The target was proline--tRNA ligase.

Target sequence: MAIEEVREYFNKWDMADKILEFDVSSATVELAAQAVGCEPKRIAKTLSFMVDGKAILIVVAGDAKIDNSKYKSQFSTKAKMLTPDEVIDLVGHAVGGVCPFGIKDGVNVYLDESLKRFKTVFPACGSSNSAIELTIDELEKYSNYSSWIDVCKGWE

Starting minibinder sequence: SSPDEERLEDMMLPMKILMEQNADDENPEFFKDFEEQYKEEEGLMKKFAKELKDEKLKKKLEDFIKEMEKLMEETKKLRKEGDFEKIRKLV

The predicted pose of the binder on its target:
Amino acid sequence: MAIEEVREYFNKWDMADKILEFDVSSATVELAAQAVGCEPKRIAKTLSFMVDGKAILIVVAGDAKIDNSKYKSQFSTKAKMLTPDEVIDLVGHAVGGVCPFGIKDGVNVYLDESLKRFKTVFPACGSSNSAIELTIDELEKYSNYSSWIDVCKGWE
Amino acid sequence: SSPDEERLEDMMLPMKILMEQNADDENPEFFKDFEEQYKEEEGLMKKFAKELKDEKLKKKLEDFIKEMEKLMEETKKLRKEGDFEKIRKLV
Repeated sequence: MAIEEVREYFNKWDMADKILEFDVSSATVELAAQAVGCEPKRIAKTLSFMVDGKAILIVVAGDAKIDNSKYKSQFSTKAKMLTPDEVIDLVGHAVGGVCPFGIKDGVNVYLDESLKRFKTVFPACGSSNSAIELTIDELEKYSNYSSWIDVCKGWE
Repeated sequence: SSPDEERLEDMMLPMKILMEQNADDENPEFFKDFEEQYKEEEGLMKKFAKELKDEKLKKKLEDFIKEMEKLMEETKKLRKEGDFEKIRKLV
């Protein structure tokens, strides 16, 4: 399963023991916030899209939504979210655990400006009941991101 | 959980996300694109529901499909009224 791949990924930096696993679902922003005990906006949700035949990930704050006009300006195409099968096949995670860690080759990762408001955020770790607390610097390092972008609304 | 239960959850959550991200888009071109993807994914869910042998999981998926159809219907009504704030609260 994908959490084993994320655990293996984080072992490279001796960080696998920082992964939080819950007895309850953390598959939505609200459930994750309840599980970790944080404000929903500090959950880092990962959305997946198809761009020119390749999967991309955009990591955004829990209170942020994609602004389709900003997205189109950034990527020169309209937003098209991955289907459930495409997420598994192209990224390697199921939707409730999608994260930028332990993903398949060829997936570009972007971090949205909505995350910069916080010292730490809580992305998922490849399962519907896991998360990790990361500083923004740690998120940059471990996500192997391509760039910071500004494609969300509702968070300012 | 069973493979079928995992796949059912993997189909339901992305549909909720798709609706949350797009239902209130004031641009009719973007809403049309969202509606097209919604119909494609709804078709996949209906196909999976026909294949499911577990009647409890089948009922759960069929009920979810009906719930999403109700949300889409109400969303379209509110869009005609121009009430995007209610759409944001609905989804």

Every structure and binding outcome described here was computed, and none was measured.

In the first trial, the R7K and M11F variant was compared with the starting design, the initial reference, and its binding was predicted to be better. Both positions lay in the binder's first helix. Lysine, like arginine, only grazed target D85, whereas phenylalanine settled against target P84, which methionine had hardly reached. An aromatic face suits a proline ring, making F11 the likelier contributor, although neither replacement was tested alone. Both were carried forward in the new reference.

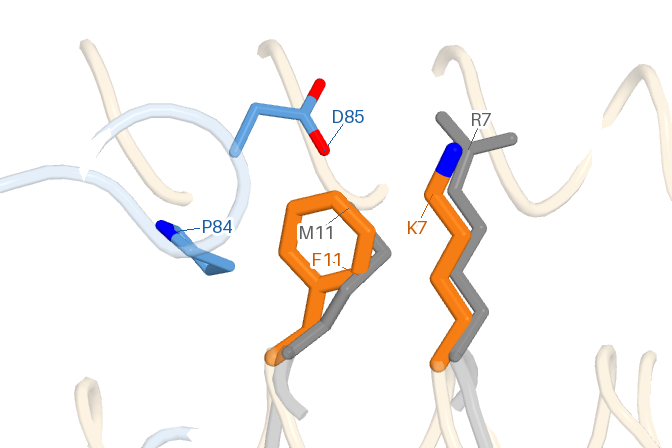
M11F and R7K beside target P84 and D85, with old side chains in gray, new ones in orange and target residues in blue. The close-ups each come from a single predicted structure, whose polar contacts are dashed; the text goes by what most predictions agree on, which may be fewer bonds.

When F30M and D33L were applied to the binder's second helix, predicted binding fell steeply, and the reference stood. The F30 ring had rested against target N68, S69 and K72, while methionine merely brushed N68. Leucine still touched target K78 but could not form the aspartate's salt bridge. Either loss could have contributed.

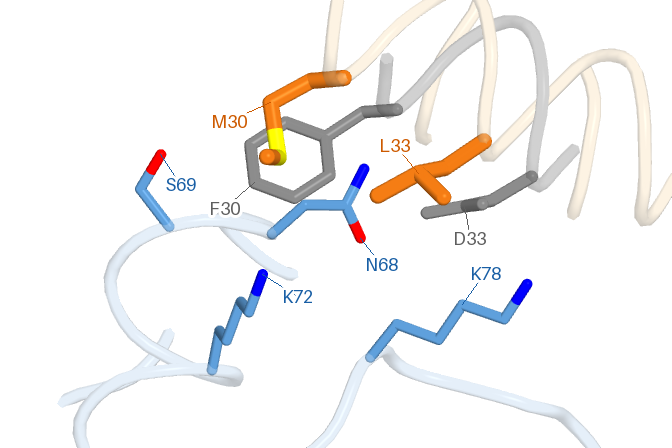
F30M and D33L with target N68, S69, K72 and K78.

Once E20K and E36D were made, the modelled interaction was weakened, and neither was kept. In the first helix, binder E20 had formed a backbone hydrogen bond with target K65; the lysine scarcely met that residue, perhaps because like charges repel. In the second helix, shortening E36 removed only a marginal contact with target K78.

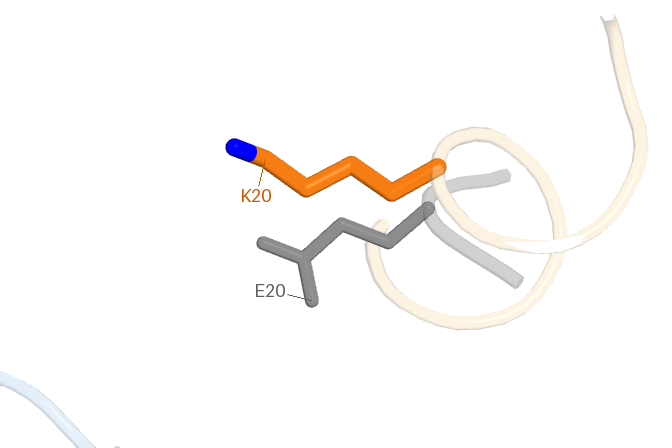
E20K, with no target residue near enough to be drawn.

With L13Y and F30S, predicted affinity was greatly diminished, and the pair was discarded. In the first helix, L13 had lain against target A27 and V95. Tyrosine left V95, reached target T28 and hydrogen-bonded to the A27 backbone. Serine at binder position 30 gave up nearly all of the ring's contact, a loss that may have outweighed anything tyrosine offered.

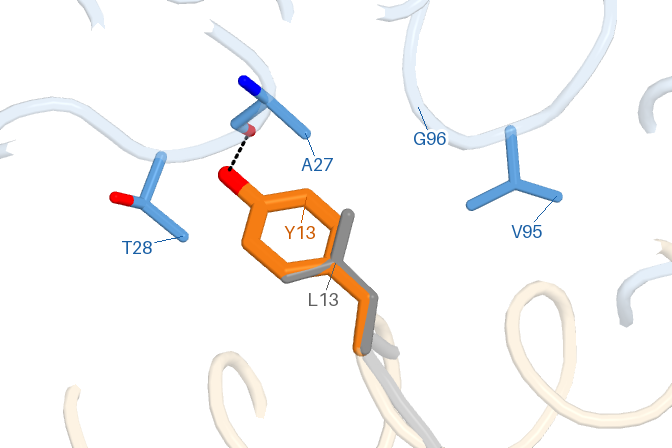
L13Y with target A27, T28, V95 and G96.

According to the model, binding after F11I and E40R moved downward, leaving the reference in place. Branched isoleucine made little of the ring's contact with target P84. In the second helix, arginine lost the glutamate's salt bridge to target K80 and found no stable partner, as might be expected of a positive charge placed near a lysine.

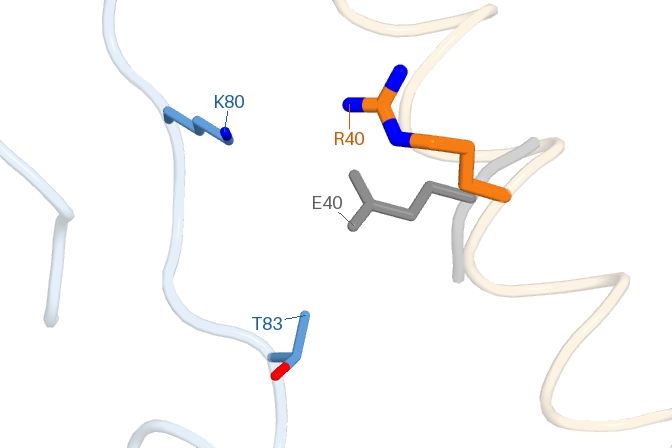
E40R with target K80 and T83.

The L13I and N22H variant was weighed against the reference; its computed binding was far worse, and it was dropped. Isoleucine held on to target V95 but not A27, while histidine, farther along the first helix, hydrogen-bonded to target N68 as asparagine had. These modest changes did not explain so large a decline.

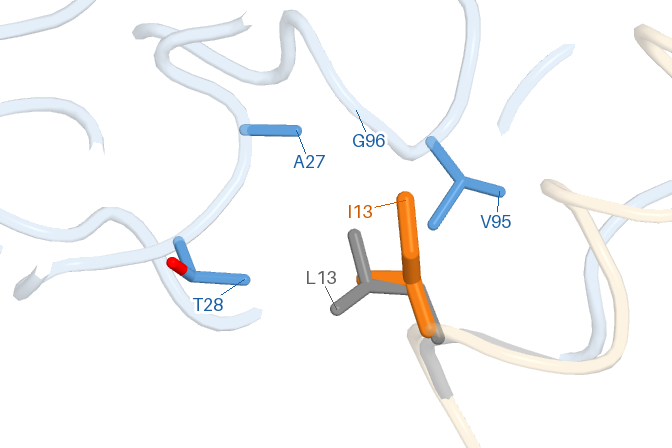
L13I with target A27, T28, V95 and G96.

Applying D33Q and Q37V to the second helix sent predicted binding sharply down, so neither was retained. Binder Q37 had lain along target K80 and hydrogen-bonded to the backbone of target M81. Valine, whose side chain cannot make such a bond, met target P84 instead, while the new Q33 bonded to the target backbone at A79 and M81. The binder shifted, losing its salt bridges to target K65 and K80 and its F11 contact with target P84. An amide one turn away was apparently no substitute for the original.

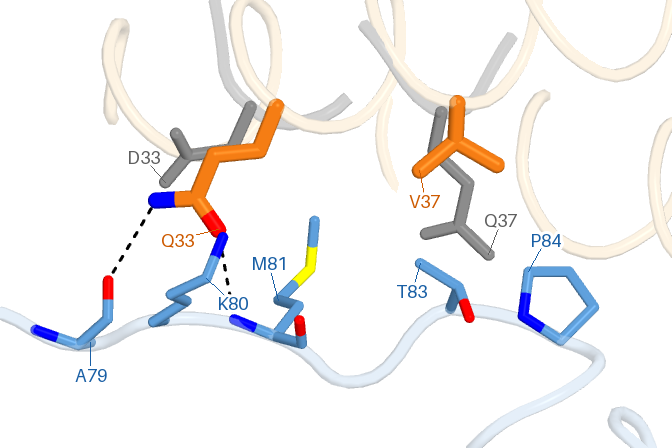
Q37V and D33Q with target A79, K80, M81, T83 and P84, the old binder laid onto the new pose.

Once L13R and D25S were introduced, the predicted interaction was severely undermined, and the reference stayed. Arginine put a charge where leucine had met nonpolar target A27 and V95, and serine replaced an aspartate in the binder's connecting loop that had hydrogen-bonded to target N68. The variant could not be placed reliably on the target, so its contacts were unknown.

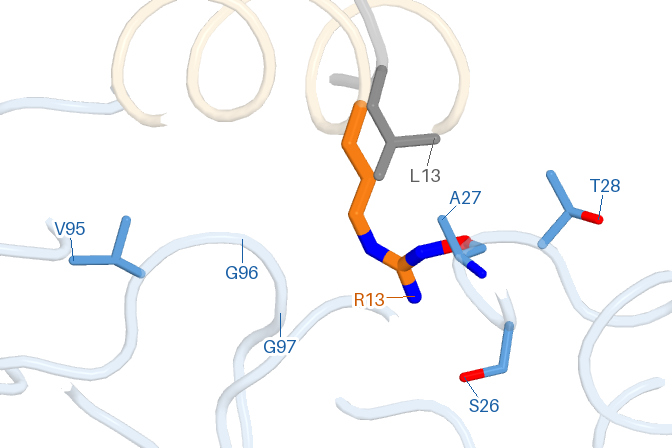
L13R with target S26, A27, T28, V95, G96 and G97.

For F30Q and Q37E, expected affinity was diminished relative to the reference, and both were set aside. Glutamine at binder position 30 kept contact with target N68 but lost S69 and K72. Glutamate at position 37 preserved the contacts with target K80 and the M81 backbone. The missing ring was thus the more visible cause, though a cost from the added charge could not be excluded.

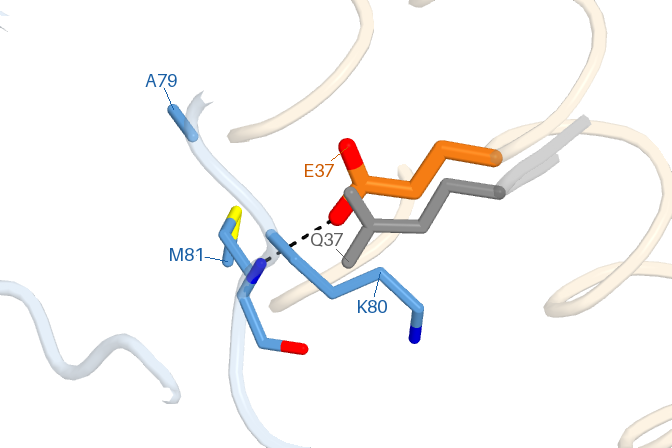
Q37E with target A79, K80 and M81.

After E20W and Q37V, modelled binding moved far downward, and the variant was rejected. Tryptophan retained the backbone hydrogen bond to target K65 and spread over target K45, A64 and K65. Valine, however, made no lasting contact, and binder F11 and E40 again parted from target P84 and K80. The recurrence of these losses suggested that Q37 helped to seat this part of the interface.

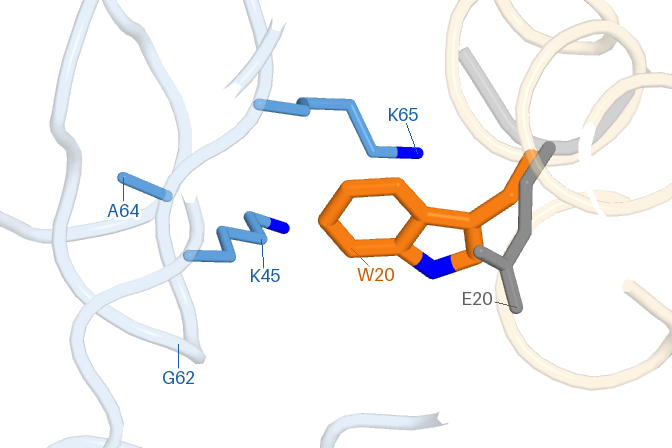
E20W with target K45, G62, A64 and K65.

The F11M and L44E variant was assessed against the reference and predicted to bind worse, so it was not adopted. Restoring methionine loosened the contact with target P84. In the second helix, L44 had leaned on target T83, whereas glutamate did not engage the target. As with isoleucine earlier, the result was consistent with a preference for a ring at binder position 11.

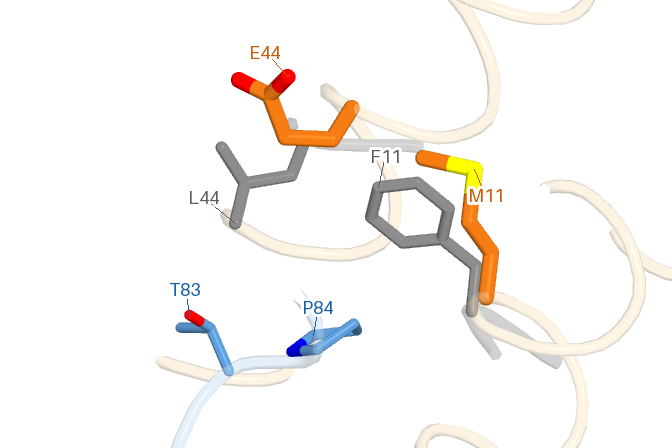
F11M and L44E with target T83 and P84.

When D25L and Q37W were applied, computed binding dropped heavily, and the reference was unchanged. The replacements removed polar side chains that had hydrogen-bonded to target N68 and the M81 backbone, respectively. Lost bonds or the bulk of tryptophan might have been responsible, but no dependable arrangement of the complex emerged to show which.

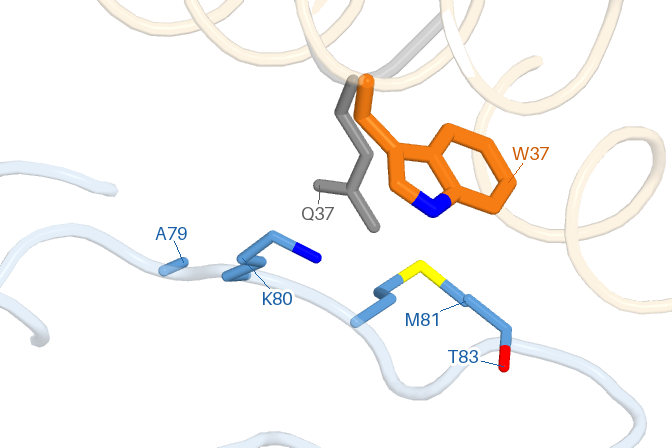
Q37W with target A79, K80, M81 and T83, the variant laid onto the earlier design's pose.

Once Q21E and E41M were made, the predicted interaction was strengthened. In the first helix, glutamate kept the glutamine's hydrogen bond to the backbone of target I66 and added a salt bridge to target K45, supplying charge with little change of shape. In the second helix, methionine lay against target T83 and P84, which E41 had only skimmed; a flexible nonpolar chain plausibly suited their methyl and ring carbons. Binder D24 and D33 lost their salt bridges to target K65 and K78, and binder L13 left target A27, without preventing the gain. Both replacements entered the reference.

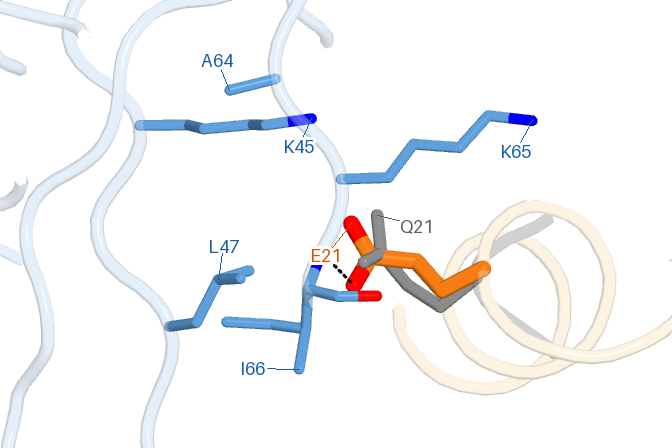
Q21E with target K45, L47, A64, K65 and I66.

With Q37T and E40D, predicted affinity fell below that of the new reference, and neither was kept. Aspartate maintained the salt bridge to target K80. Threonine only grazed that lysine and lost the glutamine's hydrogen bonds to the target backbone at A79 and M81, probably because it was too short to span the gap.

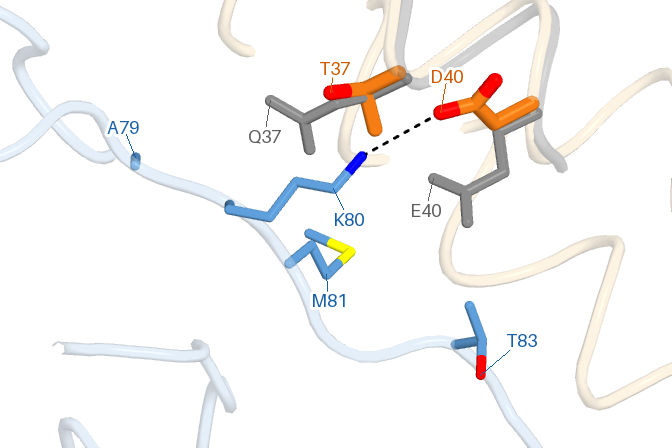
Q37T and E40D with target A79, K80, M81 and T83.

In the model, binding after F30H and M41R moved neither appreciably up nor down, and the reference was retained. Histidine stayed against target N68 and S69, though not K72 or K78. Arginine exchanged the methionine's nonpolar contacts for hydrogen bonds to the target backbone at M81 and L82. A smaller ring may have been adequate at binder position 30, or a loss there may have been offset by arginine.

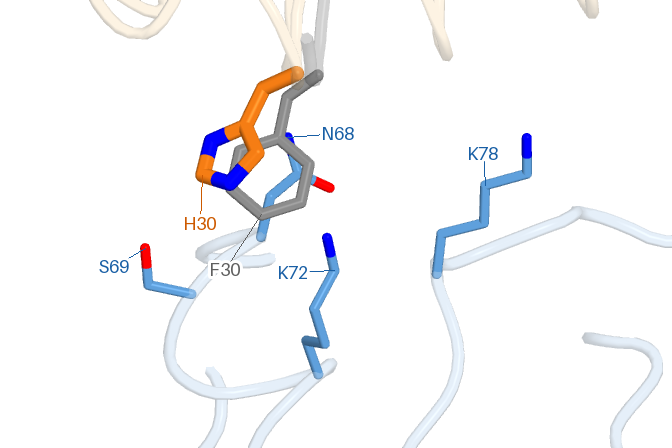
F30H with target N68, S69, K72 and K78.

The L18H and L44R variant was compared with the reference; its modelled binding was judged worse, and it went no further. Histidine in the first helix still touched target M81, and arginine still touched target T83. However, binder I17 came away from target M81, and binder L13 from target V95. Polar substitutes for the leucines may have disturbed the surrounding nonpolar fit.

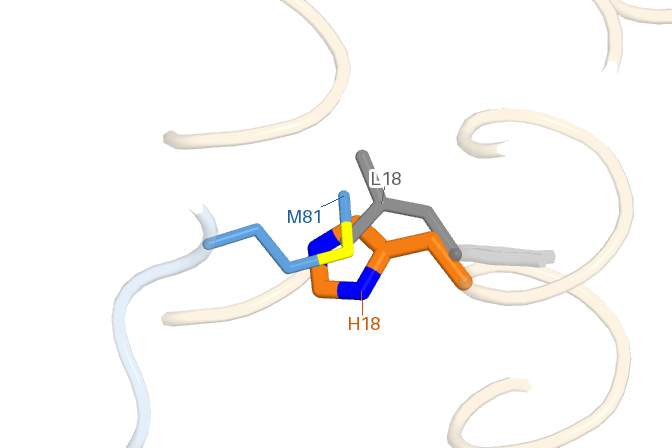
L18H with target M81.

Applying D10E and L18V to the first helix lowered predicted binding, so the reference held. Binder D10 had hydrogen-bonded to the backbone of target V95 and G96; the longer glutamate touched V95 without those bonds. Valine still reached target M81, although its smaller side chain may have covered it less well.

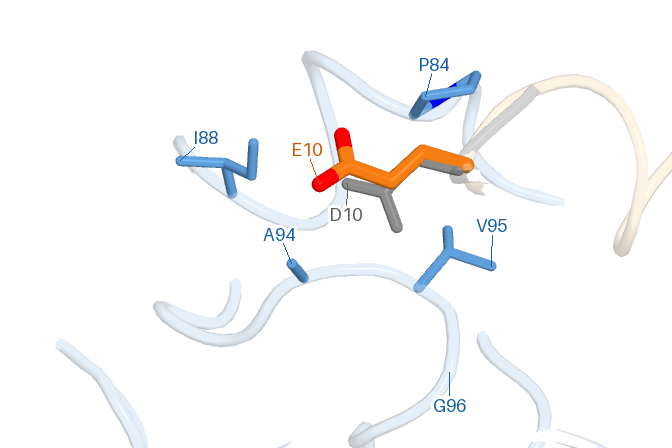
D10E with target P84, I88, A94, V95 and G96.

Once D10F and P14H were made in the first helix, the computed interaction was strengthened, and both were carried forward. Phenylalanine traded the aspartate's backbone hydrogen bonds for nonpolar contact with target I88 and A94. Where proline had rested only on target V95, histidine also reached target M81, T83 and P84 and hydrogen-bonded to the L82 backbone. The larger side chains probably filled space left open before, and removing a proline may also have steadied the helix, but their contributions could not be separated.

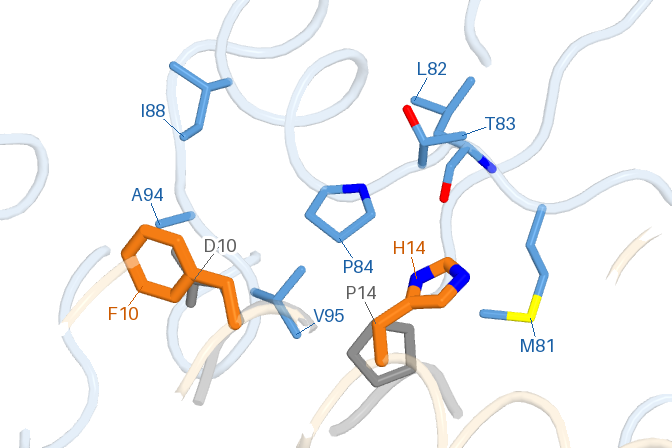
D10F and P14H with target M81, L82, T83, P84, I88, A94 and V95.

That variant was the best design overall and was predicted to bind far better than the start. It carried R7K, D10F, M11F, P14H, Q21E and E41M.

Final sequence: SSPDEEKLEFFMLHMKILMEENADDENPEFFKDFEEQYKEMEGLMKKFAKELKDEKLKKKLEDFIKEMEKLMEETKKLRKEGDFEKIRKLV

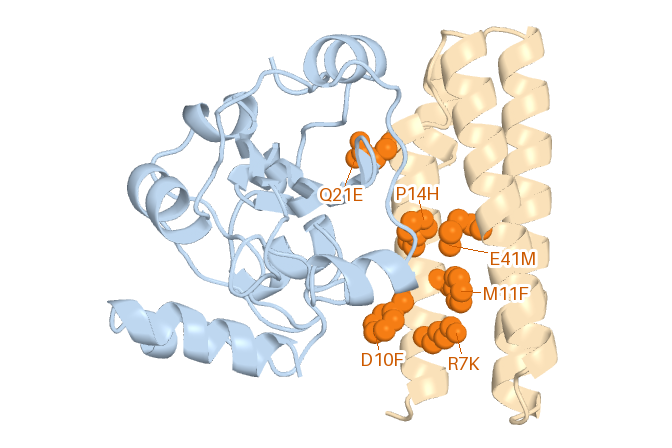
The whole final complex, with the target in pale blue, the binder in pale orange and side chains that differ from the start as orange spheres.

The predictions favored a binder that covered the target's largely nonpolar surface at M81, T83, P84, I88, A94 and V95. On the binder, this meant aromatic rings at positions 10 and 11, a histidine at 14 able both to fill space and to hydrogen-bond, and nonpolar chains at 13, 17, 18, 41 and 44. They also favored a ring at binder position 30, against target N68 and S69; histidine there was tolerated together with arginine at 41. Among the binder's polar positions, they favored glutamine at 37 to reach the target backbone, hydrogen-bonding N22 and D25 facing target N68, and acidic residues at 20, 21, 24, 29 and 40 near target K45, K65, K78 and K80.

Because replacements came in pairs, each preference remained an inference. On that footing, the predictions argued against positive charges at binder positions 20 and 40, polar or charged substitutes for the interface leucines, loss of the rings at 11 and 30, and any of the tested departures from Q37. They favored new contacts that left these supports in place.